User: What is the target, and where does the binder sit?

Advisor: It is a DUF3261 domain-containing protein from Comamonadaceae, possibly just one domain. The site spans several strands and some loop residues, mixing hydrophobic and polar side chains. All structures and binding outcomes here are computed, and none comes from an experiment.

User: Here is the target: MTKKLLLATCCAAAFAAGCASPKAPEGAAANAPWLALAPSALGCTVSVQQRLTVQPPGQPAKELDALLEVDSDAMRLAILNLGQMVGTLQWDGATLAPQLSRWWPEVLQPEQVLSDVQLAFWPEAAIAPSLPAQWTLEATAQQRVLKHAGTERVKVRYLGANALEIVYPQGDWSLRIDTPGGADLCSNKAGA

And the starting 92-residue minibinder: MEFLERAAREIIRVVKRFGPRLEVLVQLYLVVFPGNQLSLFVYVEVRDEDGNVDIINFSVRYEPDEDEDDILRRVLREIRRRLRNTTKIRLR

My claim for the first trial is that changing the binder's phenylalanine 33 to glutamine makes a better binder. Agree or disagree?

Advisor: Disagree; predicted binding is far worse. Phe33, on the binder's first strand, rests against target Arg76, Leu77, Ala78 and Thr88. With glutamine, no reliable pose emerges, suggesting that a polar amide cannot substitute for the ring's broad hydrophobic surface. The starting design remains the incumbent, the best so far.

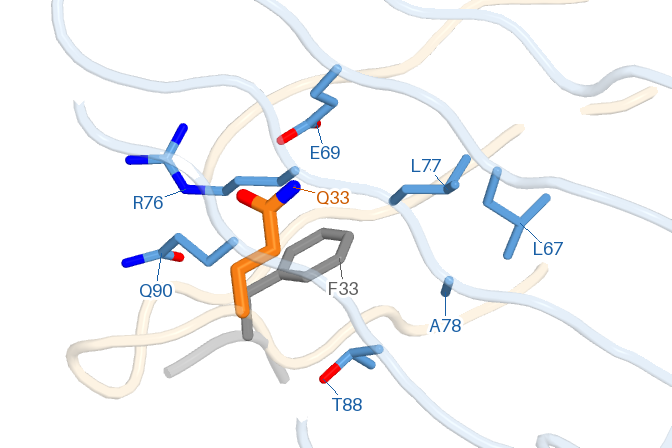
Phenylalanine 33 to glutamine, overlaid on the earlier pose near target Arg76, Leu77, Ala78 and Thr88, with the old side chain gray, the new orange and target residues blue. Only one of the repeated predictions is pictured each time, with dashes for its possible hydrogen bonds; the discussion ignores those that don't recur across predictions.

User: Tell me whether arginine 61 to tryptophan affects binding.

Advisor: It seems to: predicted binding weakens. On the third strand, binder Arg61 forms a salt bridge with target Asp71, despite lying near the target's positive Arg76. Tryptophan instead lies against target Thr45, Glu69 and Asp71 in a shifted pose. That packing probably cannot repay the lost charge pairing, and arginine stays.

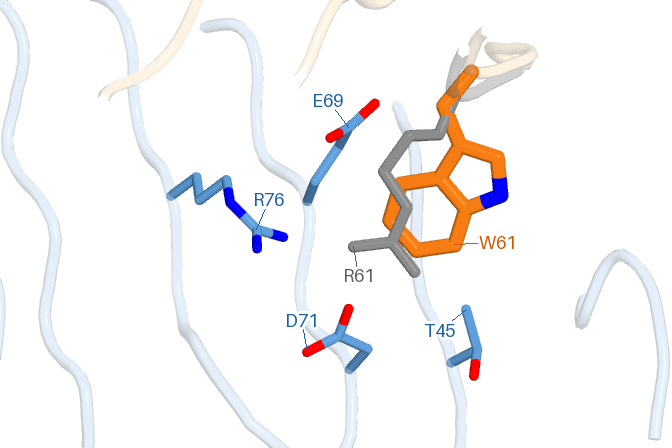
Arginine 61 to tryptophan, beside target Thr45, Glu69, Asp71 and Arg76.

User: Is binding worse or better with tyrosine 43 to arginine?

Advisor: Neither; the prediction is about unchanged. Either side chain at this second-strand position touches target Gln49 and Pro180. The pose moves, and binder Arg61 gains packing against target Arg76, while binder Phe33, Phe41 and Asn57 lose some contact. These changes may offset each other. The incumbent stands.

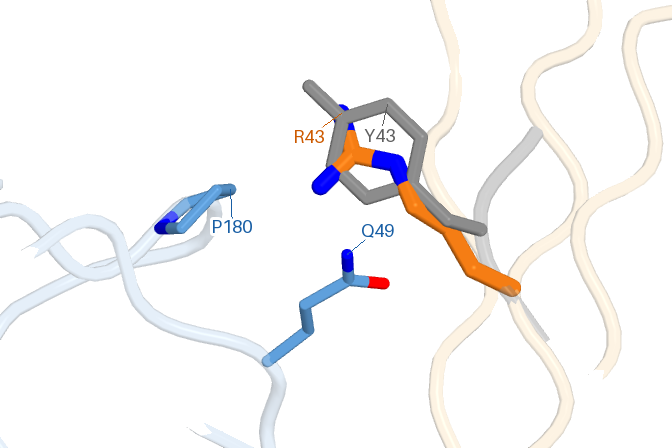
Tyrosine 43 to arginine, beside target Gln49 and Pro180.

User: What's serine 59 to asparagine likely to do to binding?

Advisor: Likely diminish it greatly, by the prediction. Binder Ser59, on the third strand, hydrogen-bonds to target Ser47 and Glu69. Asparagine keeps those bonds and adds packing, but the pose shifts, separating binder Tyr29, Phe33 and Phe41 from target Gln49, Ala78 and Val48, respectively. Extra bulk here apparently disturbs the wider fit, so serine stays.

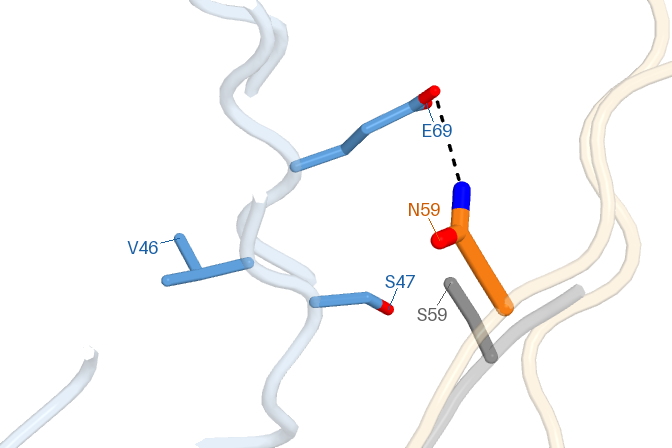
Serine 59 to asparagine, beside target Val46, Ser47 and Glu69.

User: Claim: the serine 39 to asparagine variant binds better than the incumbent. Agree or disagree?

Advisor: Disagree; it is predicted to bind far worse. Both residues hydrogen-bond from the second strand to target Glu69, but with asparagine, nearby binder Phe41 loses contact with target Val48 and Leu68. The larger side chain may keep its bond at a neighbour's expense. The replacement is dropped.

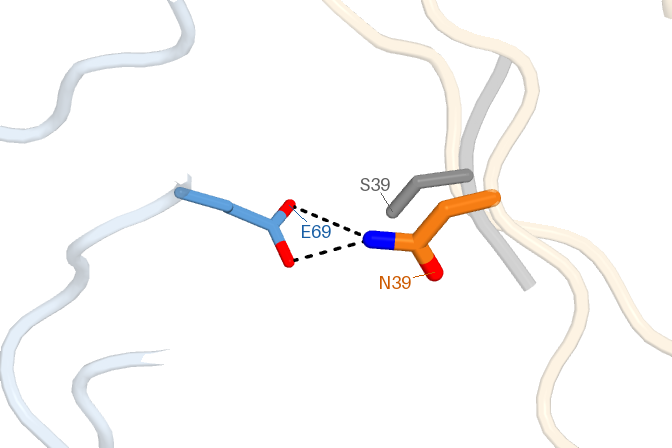
Serine 39 to asparagine, beside target Glu69.

User: Tell me whether phenylalanine 41 to valine affects binding.

Advisor: It seems to: modelled binding improves. Binder Phe41, on the second strand, contacts target Val48, Leu67, Leu68 and Glu69, whereas valine meets Gln49 and Leu67. As the pose adjusts, binder Val31 and Phe33 reach target Leu67, and binder Tyr29 trades that leucine for a hydrogen bond to target Gln49. Compact, strand-favoring valine may let the surrounding sheet settle more snugly. This variant becomes the incumbent.

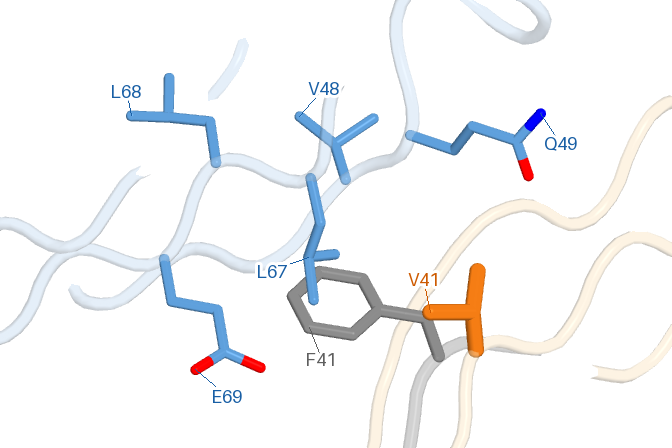
Phenylalanine 41 to valine, beside target Val48, Gln49, Leu67, Leu68 and Glu69.

User: Is binding worse or better with serine 39 to arginine?

Advisor: Worse, as predicted. The incumbent's Ser39 hydrogen-bonds to target Glu69 and Arg76. Arginine makes a salt bridge with that glutamate and touches target Leu67, but brings positive charge close to Arg76. Binder Gln37 also switches its hydrogen bond from target Arg76 to Gln90. Together with the asparagine trial, this suggests that a small hydroxyl suits the spot. Serine stays.

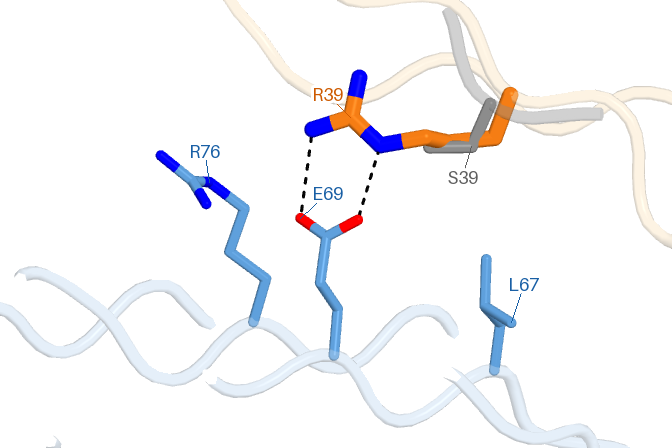
Serine 39 to arginine, beside target Leu67, Glu69 and Arg76.

User: What's tyrosine 43 to leucine likely to do?

Advisor: Likely enhance binding, according to the prediction. The incumbent's Tyr43 leans on target Pro180; leucine meets target Gln49 instead, while binder Tyr29 loses its hydrogen bond and packing with that glutamine. A smaller nonpolar side chain may fit better than tyrosine or arginine, though the contacts alone don't explain the gain. Leu43 joins Val41 in the incumbent.

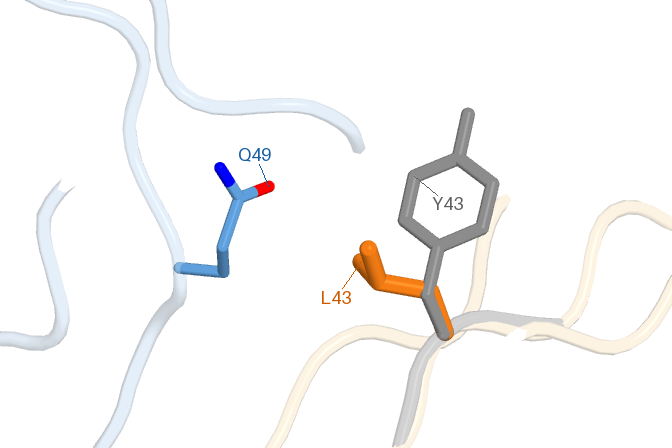
Tyrosine 43 to leucine, beside target Gln49, with the old binder overlaid on the new pose.

User: Claim: glutamate 2 to asparagine improves on the incumbent. Agree or disagree?

Advisor: Disagree; computed binding is about equal. This position lies in the binder's first helix, where neither residue makes lasting contact with the target. Glutamate stays.

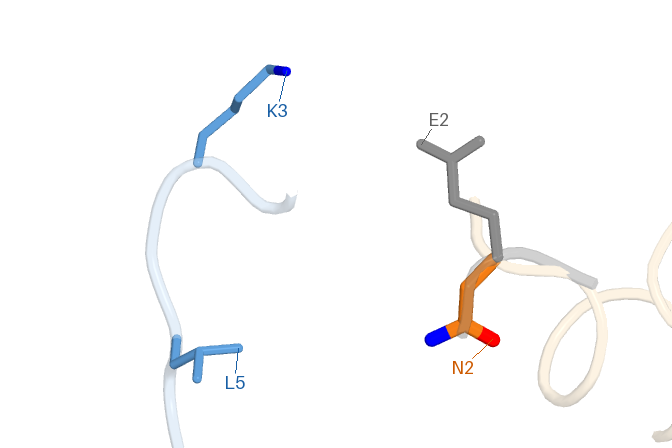
Glutamate 2 to asparagine, shown with target Lys3 and Leu5.

User: Tell me whether phenylalanine 33 to isoleucine affects binding.

Advisor: It seems to: predicted binding weakens sharply. The ring spans target Leu67, Arg76, Leu77, Ala78 and Thr88, while isoleucine only grazes Ala78 and Met85. The pose shifts, binder Pro34 leaves target Gln90 and Gln99, and binder Gln37 loses its bond to target Arg76. Since glutamine also fares badly, the ring's shape and reach probably matter beyond hydrophobicity alone. Phenylalanine stays.

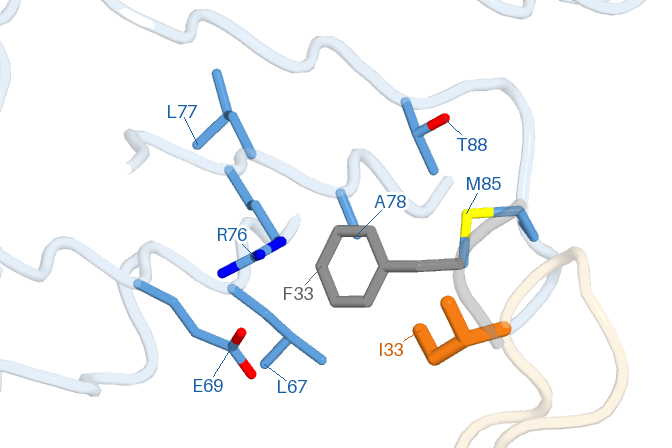
Phenylalanine 33 to isoleucine, among target Leu67, Arg76, Leu77, Ala78, Met85 and Thr88.

User: Is binding worse or better with glutamine 37 to asparagine?

Advisor: Neither; it is predicted to be much the same. Binder Gln37, on the second strand, hydrogen-bonds to target Arg76, which the shorter asparagine merely brushes. That bond seems to contribute little. The incumbent stands.

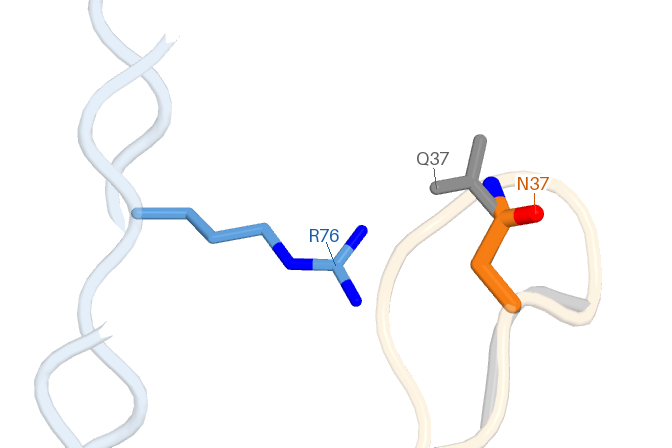
Glutamine 37 to asparagine, beside target Arg76.

User: What's glutamate 5 to asparagine likely to do?

Advisor: Likely nothing; modelled binding hardly moves. Neither side chain holds a steady target contact from this position in the binder's first helix. The replacement is not kept.

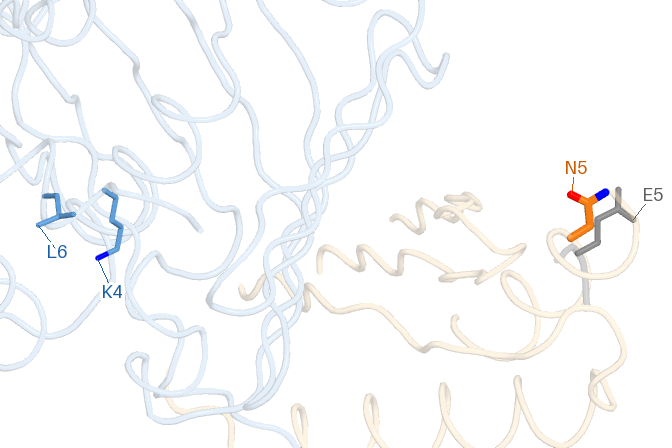
Glutamate 5 to asparagine, shown with target Lys4 and Leu6.

User: Claim: glutamate 5 to arginine makes a better binder. Agree or disagree?

Advisor: Disagree; expected binding is about equal. Arginine, like glutamate, finds no consistent partner on the target. Negative, neutral and positive residues fare alike here, so this charge appears unimportant to the interface. Glutamate stays.

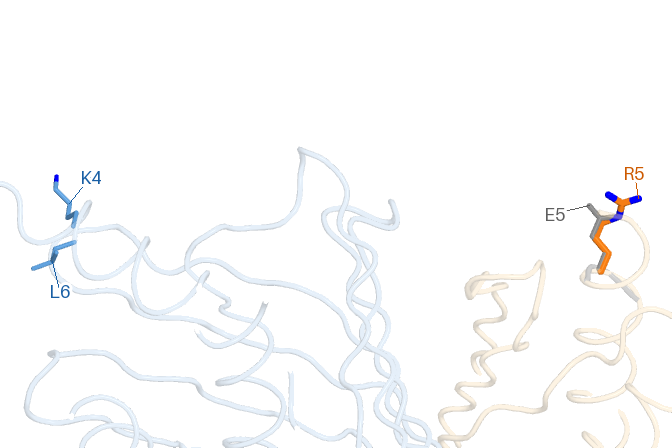
Glutamate 5 to arginine, shown with target Lys4 and Leu6.

User: Tell me whether valine 31 to tryptophan affects binding.

Advisor: It seems to: computed binding is far weaker. Binder Val31, on the first strand, nestles against target Leu67 and Met85. Tryptophan spreads over target Asp65, Ala66, Leu67, Ala78 and Leu80, but binder Phe33 loses target Leu77 while gaining Met85, and binder Pro34 loses target Thr88 and Gln90. The bulky ring probably unseats its neighbours. Valine stays.

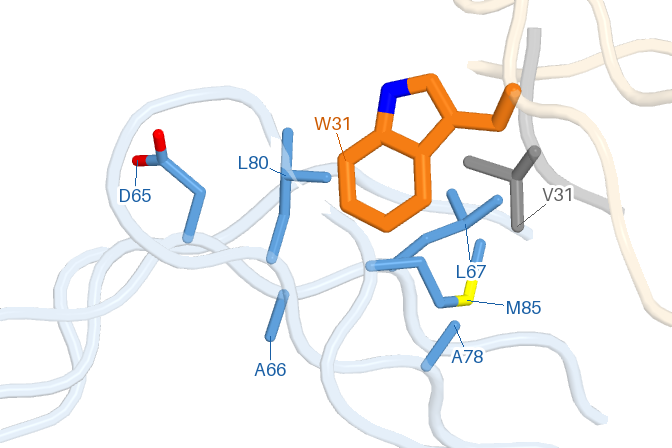
Valine 31 to tryptophan, among target Asp65, Ala66, Leu67, Ala78, Leu80 and Met85.

User: Is binding worse or better with methionine 1 to phenylalanine?

Advisor: Neither; the prediction is essentially unchanged. In the loop at the binder's amino terminus, neither residue engages the target steadily. The incumbent stands.

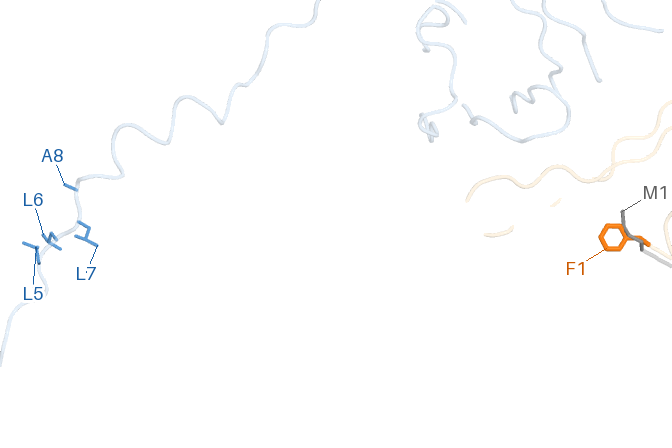
Methionine 1 to phenylalanine, shown with target Leu5, Leu6, Leu7 and Ala8.

User: Which design is best overall?

Advisor: The one carrying phenylalanine 41 to valine and tyrosine 43 to leucine. It is predicted to bind far better than the start, with a confidently modelled interface.

Its sequence is: MEFLERAAREIIRVVKRFGPRLEVLVQLYLVVFPGNQLSLVVLVEVRDEDGNVDIINFSVRYEPDEDEDDILRRVLREIRRRLRNTTKIRLR

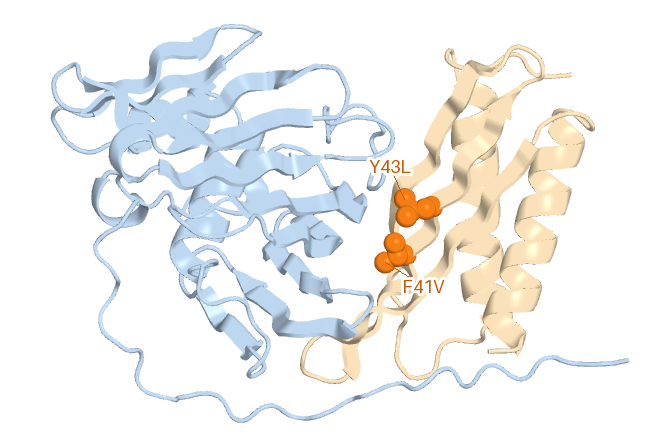
The final complex, with the target pale blue, the binder pale orange, and binder Val41 and Leu43 as orange spheres.

User: What does this target want from a binder?

Advisor: The predictions favor a closely fitting sheet. Its hydrophobic part has aromatic Phe33 against the target surface around Leu77 and Ala78, with binder Pro34 alongside. Modestly sized nonpolar residues at binder positions 31, 41 and 43 cover target Met85, Leu67 and Gln49.

In the polar part, they favor small serines at binder positions 39 and 59, bonding to target Glu69, and a positive residue at 61, paired with target Glu69 and Asp71. The replacements tried at binder positions 1, 2, 5 and 37 matter little.

They disfavor removing the binder's ring at 33, enlarging either serine, or placing tryptophan at 31 or 61. Here, a larger side chain can touch more of the target and still weaken predicted binding, apparently by spoiling its neighbours' fit.